Substitutions in a minibinder against a prolyl 4-hydroxylase domain

The starting design is a 64-residue minibinder that meets its target, a eukaryotic prolyl 4-hydroxylase alpha subunit domain-containing protein, through its strands, loops and C-terminal tail. All structures and binding effects described here are predicted by computation, not measured in a laboratory.

Target sequence: MNEKEERSLSQDEPNCCCNGKENSSPNLPNVHYLHGLFSDDFIQACRDDMLNILGSTSSNNMYAERFFTRSADLAADLLRHLPPELNIRHVLSDMKYISYPAGGYIAPHVDGIRTDEETGIPSTTSFLLYLEDIPEGEGGETEFLRSIDDDEVLLQIVPRAGSILIFPHTTPHRGAGVGLYPKVLLRGDMY

Starting design: MDRFLEAVAEARDIDEAKRLVRKNPNAKPIKGEIDENILYFFYDGESYEAVLDGGKIEVVPLDE

Folding the sequences together gives this model.
Amino acid sequence: MNEKEERSLSQDEPNCCCNGKENSSPNLPNVHYLHGLFSDDFIQACRDDMLNILGSTSSNNMYAERFFTRSADLAADLLRHLPPELNIRHVLSDMKYISYPAGGYIAPHVDGIRTDEETGIPSTTSFLLYLEDIPEGEGGETEFLRSIDDDEVLLQIVPRAGSILIFPHTTPHRGAGVGLYPKVLLRGDMY
Amino acid sequence: MDRFLEAVAEARDIDEAKRLVRKNPNAKPIKGEIDENILYFFYDGESYEAVLDGGKIEVVPLDE
């Protein structure tokens, strides 16, 4: 019991990926990949939430399904789990689940800005909360690029259930092709 | 829906959609996998995909 504490696991989470400075990757100081912040029960609740939307999904691109949700409670819960050092002040209530089947991908891009209707404040920051593990080398990586026109991968993120990836909207990236293990995540906007 | 995005969705095929994107000074094509039924493009601060399916183009935001 005491050997398995969800929030107290000192797996070098704060200094491994979350600050970016320890990576010696000067091109991406504002990309944070944080582990151990969300319990298995929290992640399972997200999966269940997504499944309740499946019967009402809108049209999808050929390579991913998107399930839109609006939840102030989930947004507040997400914010409460984040380290205060990130200086995230708000998570927008409009979010979406994204499920990539085998062969799914997303082309190189930057994310858009969303304006919070209640405050008029434009979002600055994207998050991806992974809901399923993909083993290393099995596809589905989120890959940060030098530019949307340049295939050089600066940082490759292997999806881990319960881990959250946080990066400025303007950061070029893509989703690598998904293999045998589906890629499933919750995506939203912050400021 | 934005008037430009409606025009892209009303294109007859992906080649016409691409020409519309190239003509708009606030838009540009995004480099991606070559798929004759998909156009990825940037417009007014956001990324989009235009997917031709069943003779109709659907335009959706492209963000992960």

The binder's second strand runs beside a target loop, with its S47 against target H109 and V110 and its E46 paired with target R114. Binder loops reach target Y63, Y105 and D149. In the tail, L62 rests on target I106 and H109, while D63 and E64 meet basic and hydrophobic target residues. Each step modifies the running best, initially this design, and is compared with it.

The first step combines I30M, Y40Q, E49L and E58I, and flags a possible affinity loss. In the starting design, Y40 hydrogen-bonds to target Y105, E49 to target N61 and E58 to target S59, while loop residue I30 grazes target P108 and I148. The variant cannot be placed reliably. Losing polar contacts may matter, but no single substitution can be blamed.

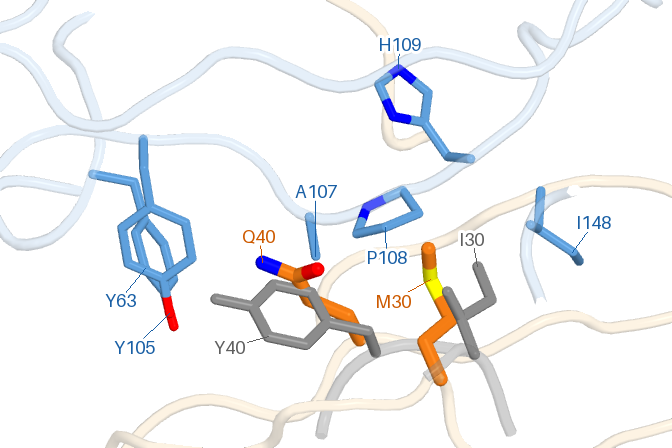
Y40Q and I30M near target Y105, A107, P108 and I148, with old side chains gray, new ones orange and target residues blue. Dashes in these pictures mark polar contacts in a single prediction; a bond that most other predictions lack is treated as absent in the text.

The Y40R variant shows reduced predicted binding. Tyrosine at this first-strand position lies against target A107 as well as bonding to Y105, whereas arginine leaves the binding mode uncertain. A long, charged side chain probably suits this small nonpolar contact poorly.

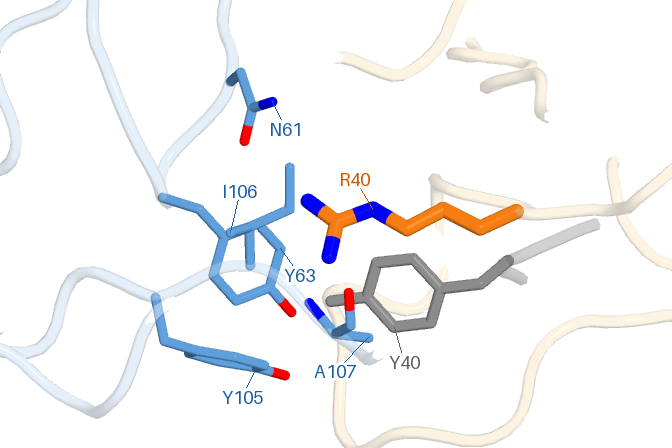
Y40R with target Y105, I106 and A107.

For V51F, computed binding is about unaltered. On the second strand, valine brushes target N61 and phenylalanine brushes target N60. Binder I30 and F42 gain packing on target P108 and I148, respectively, without a clear benefit.

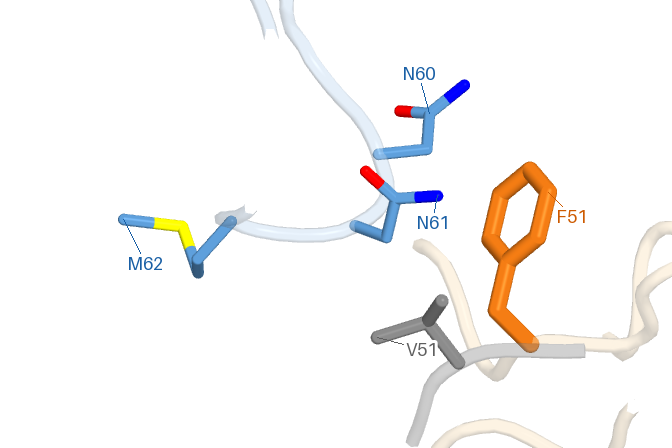
V51F beside target N60, N61 and M62.

D63E registers as probably neutral for predicted affinity. The tail aspartate forms salt bridges with target K96 and R114. Glutamate keeps the charge and adds reach, but the model is too uncertain to show what it touches.

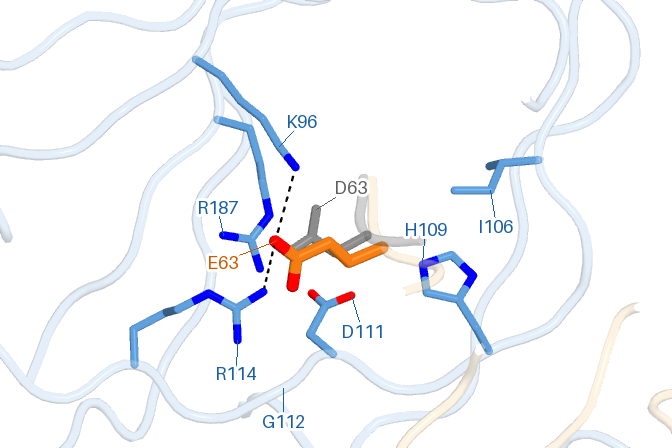
D63E among target K96, D111, R114 and R187.

The D63N variant also shows essentially unchanged predicted binding. Asparagine keeps the size of aspartate but cannot form its salt bridges. Although the new contacts are unresolved, the result suggests that this charge is not essential in the starting design.

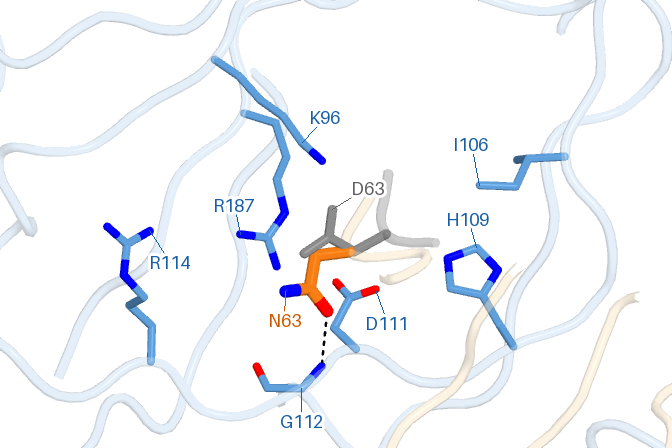
D63N among target K96, D111, R114 and R187.

Binding computed for F42H stays about level. Phenylalanine on the first strand only skims target V110, while histidine settles against target I148. The smaller, more polar ring seems an even exchange.

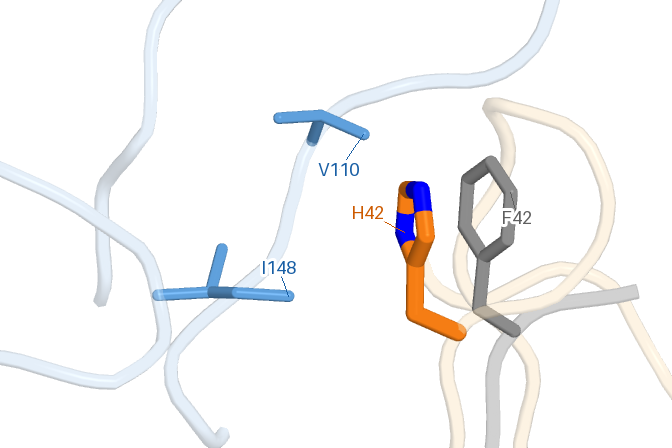
F42H with target V110 and I148.

E58M likewise signals little change in predicted affinity. The third-strand glutamate hydrogen-bonds to target S59, and methionine finds no lasting partner. Elsewhere, binder I38 shifts from target Y63 to N61, and binder F42 gains contact with target I148.

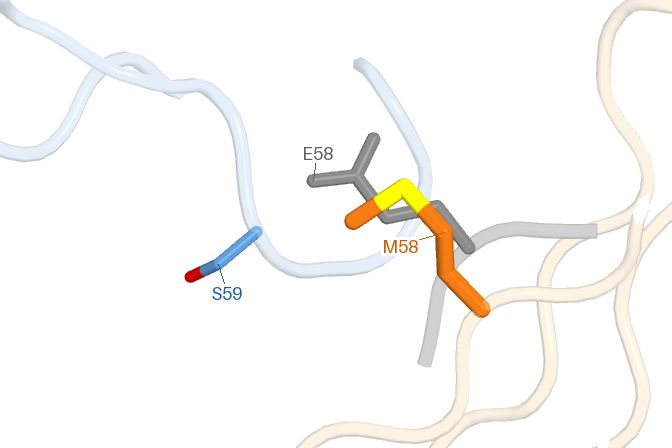
E58M near target S59.

The E64K variant shows reduced predicted binding. The terminal glutamate hydrogen-bonds to target Y100, lies against I106, L128 and L185, and forms a salt bridge with K183. With lysine, no dependable placement emerges. A positive side chain is plausibly unwelcome at this basic, partly hydrophobic site.

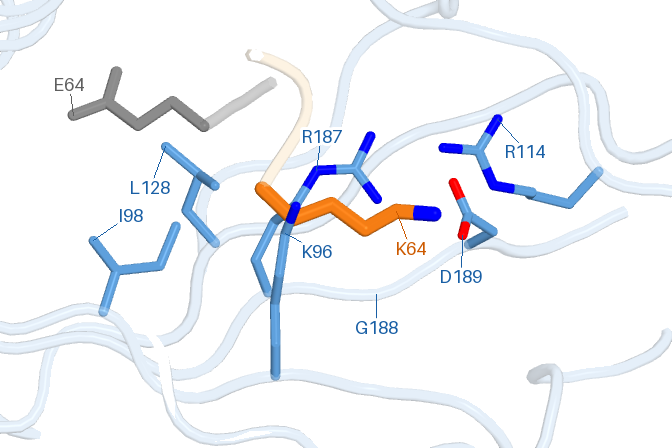
E64K laid onto the earlier design's pose, with target K96, I98, L128 and R187.

For E58T, computed binding is much the same. Threonine, like methionine, gives up the hydrogen bond to target S59 and makes no stable replacement, so that bond appears to contribute little.

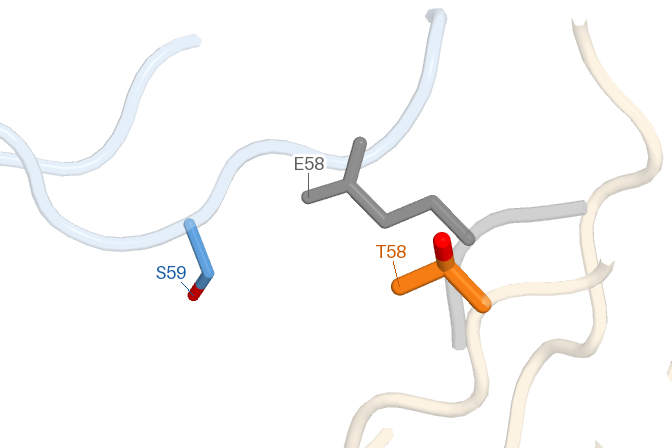
E58T near target S59.

Together, E46D, E49R, V51A and E58N flag a possible affinity loss. They shorten the acid paired with target R114, reverse the charge beside target N61, trim a marginal contact and alter the partner of target S59. The variant's position is uncertain and the causes are inseparable. The running best is still the starting design.

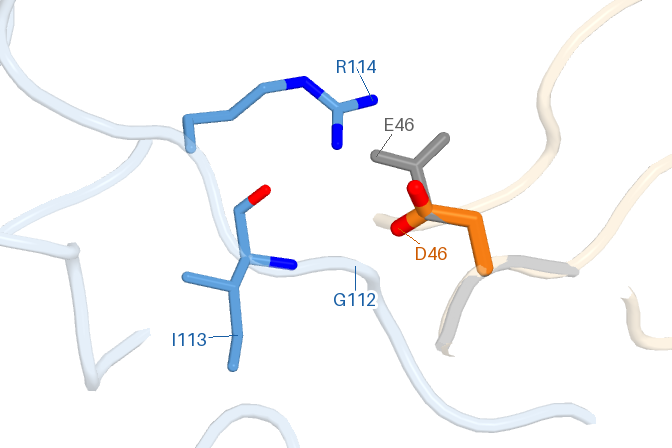
E46D laid onto the earlier design's pose, beside target G112, I113 and R114.

The variant with Y40V, V51F, D63E and E64G shows improved predicted binding and becomes the running best. V40 keeps the packing on target A107 but loses the hydrogen bond to target Y105, which binder E33 now engages. F51 rests on target S59 and N60. E63 retains the salt bridges to target K96 and R114 and adds one to R187. G64 gives up the glutamate's side-chain contacts and bonds to target Y100 through its backbone.

Perhaps the smaller terminal residue lets E63 settle among the basic groups. However, V51F and D63E are each about neutral alone, and the other substitutions are not isolated, so the credit belongs to the combination.

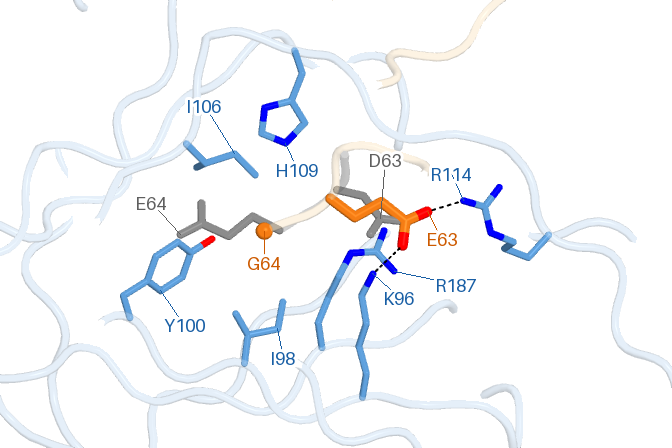
E64G and D63E with target K96, Y100, H109, R114 and R187.

Computed binding for I34A, P61Q, E63N and G64S together is far weaker. The set shrinks a loop residue lying on target Y105, replaces a rigid proline, neutralizes the tail's acidic side chain and enlarges the terminal glycine. The complex is poorly defined, and any of these changes could contribute.

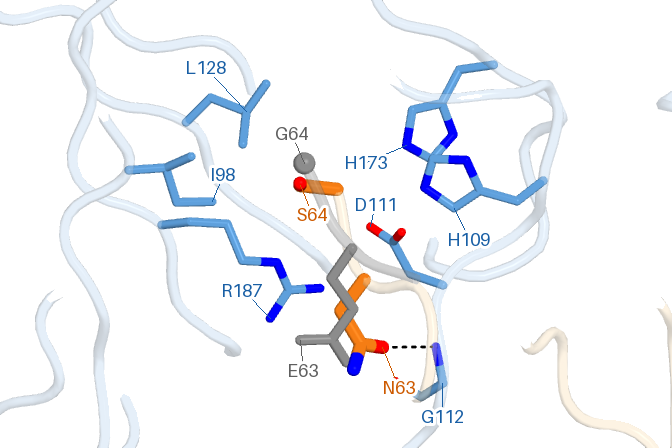
E63N and G64S near target I98, H109, D111 and R187.

S47T flags a possible affinity gain and is carried forward. Both serine and threonine lie against target H109 and hydrogen-bond to the backbone of target V110, while binder E49 now makes additional contacts with target N61. Threonine keeps the hydroxyl, and its branched side chain favors an extended backbone, which may steady the second strand.

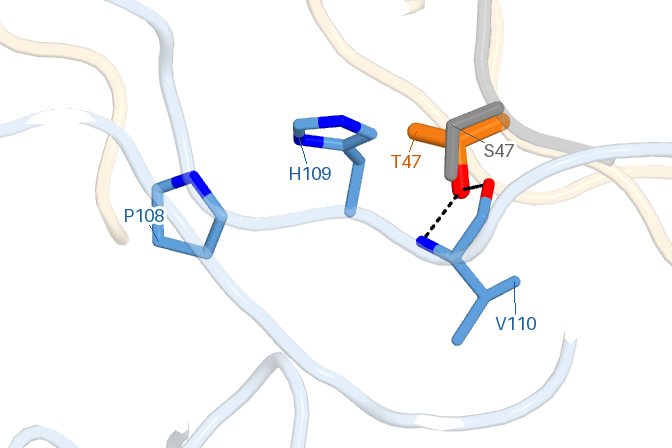
S47T beside target P108, H109 and V110.

The F42Y variant shows improved predicted binding and becomes the running best. Phenylalanine by now packs against target V110 and I148, and tyrosine does the same. The ring suits these nonpolar neighbors, but the contacts do not explain why the added hydroxyl helps.

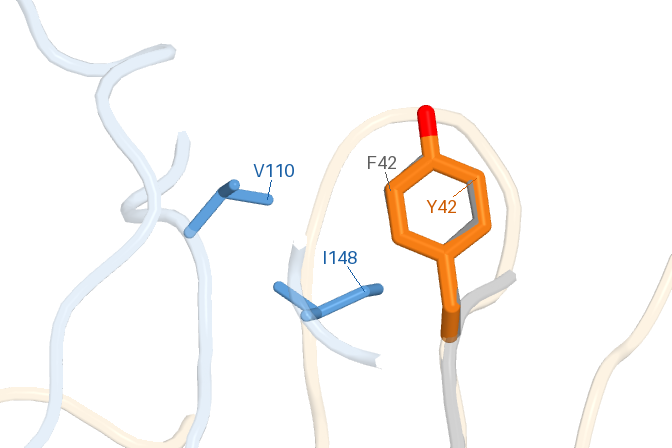
F42Y with target V110 and I148.

For E63R, computed binding is far weaker. The salt bridges to target K96, R114 and R187 disappear, and arginine sits close to the like charge of R114. Since neutral asparagine is tolerated here in the starting design, repulsion probably adds to the cost of the lost pairings.

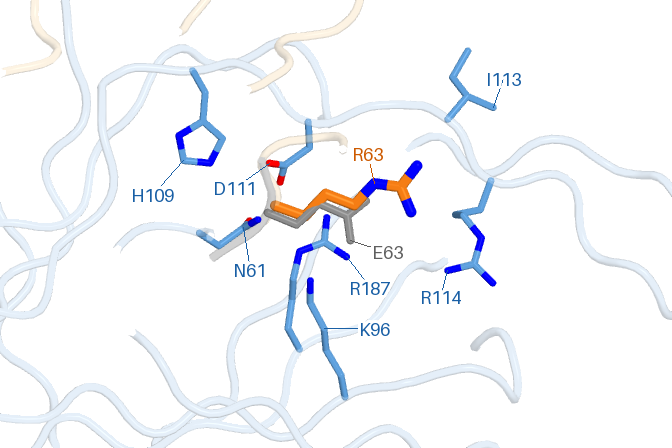
E63R among target K96, D111, R114 and R187.

P61E flags a large possible affinity loss. Proline on the third strand makes only glancing contact with target R114. Glutamate might seem a natural partner for that arginine, yet the variant has no trustworthy placement. Proline may matter more for directing the tail than for touching the target.

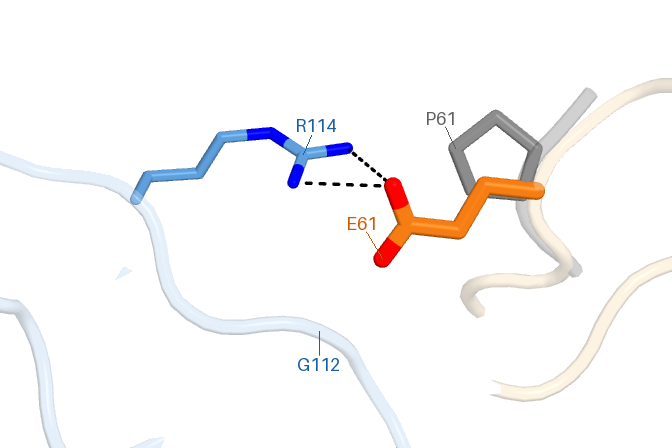
P61E near target G112 and R114.

The E36P variant shows improved predicted binding and is kept. Neither residue at this loop position has a persistent target contact, although binder I30 gains packing on target P108. The effect is presumably indirect, with proline restricting the loop to a useful shape.

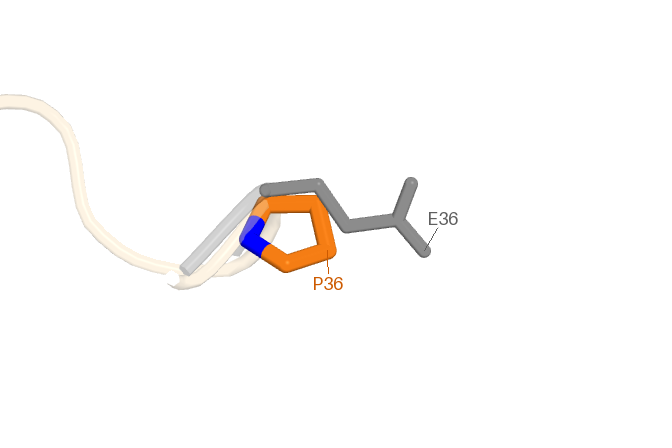
E36P, with no target residue close enough to be drawn.

For T47S, computed binding is far weaker. Serine preserves the packing on target H109 and the side-chain bond to the backbone of target V110, but the backbone-to-backbone hydrogen bond that T47 makes with V110 in the running best is lost. Binder D35 also loses packing on target Y63, and G64 its bond to target H109, while binder I38 gains contact with target M62. This reversal supports the inference that threonine holds the strand in position.

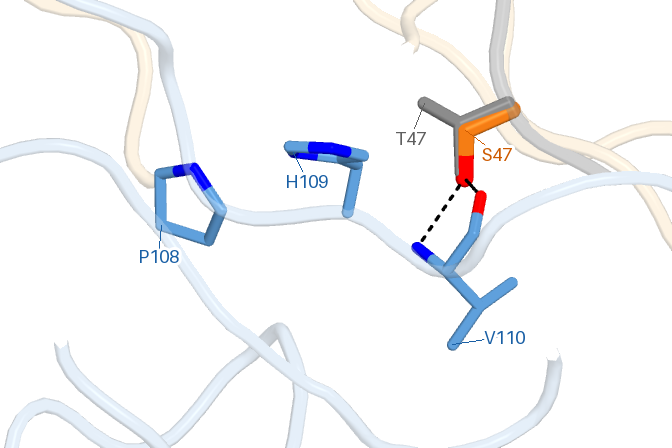
T47S beside target P108, H109 and V110.

The best design overall carries E36P, Y40V, F42Y, S47T, V51F, D63E and E64G. Its interface is modelled with confidence, and its predicted binding is far better than that of the starting design.

Final design: MDRFLEAVAEARDIDEAKRLVRKNPNAKPIKGEIDPNILVFYYDGETYEAFLDGGKIEVVPLEG

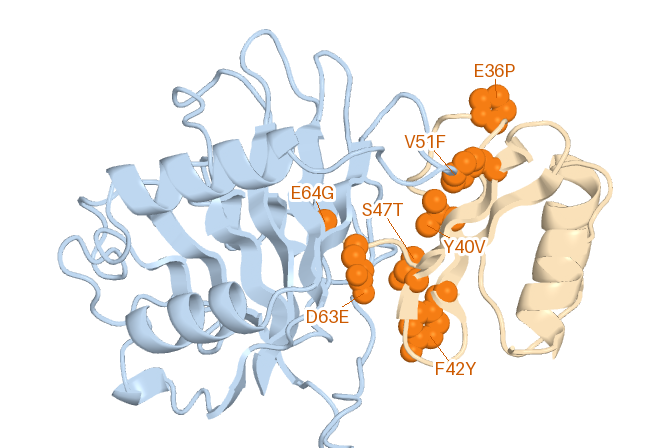
The final complex, with the target pale blue, the binder pale orange and side chains that differ from the start as orange spheres.

The predictions favor a binder that holds the target loop around H109 and V110 while presenting acids to the nearby basic residues. Threonine at binder position 47 is the best-supported choice. Tyrosine suits position 42 against target V110 and I148, and a compact valine fits position 40 on target A107. In the tail, the favored arrangement has L62 on target I106 and H109, E63 among target K96, R114 and R187, and G64 bonding through its backbone, although V40, E63 and G64 succeed only as part of a combination.

Around this core, the model retains salt bridges from binder K28 and E46 to target D149 and R114, and packing from binder I30, I34 and I38 on target P108, Y105 and Y63, respectively. Proline is favored at binder positions 36 and 61, probably for shape, while position 58 is permissive. The predictions argue against positive side chains at binder positions 40, 63 and 64, serine at 47 and glutamate at 61.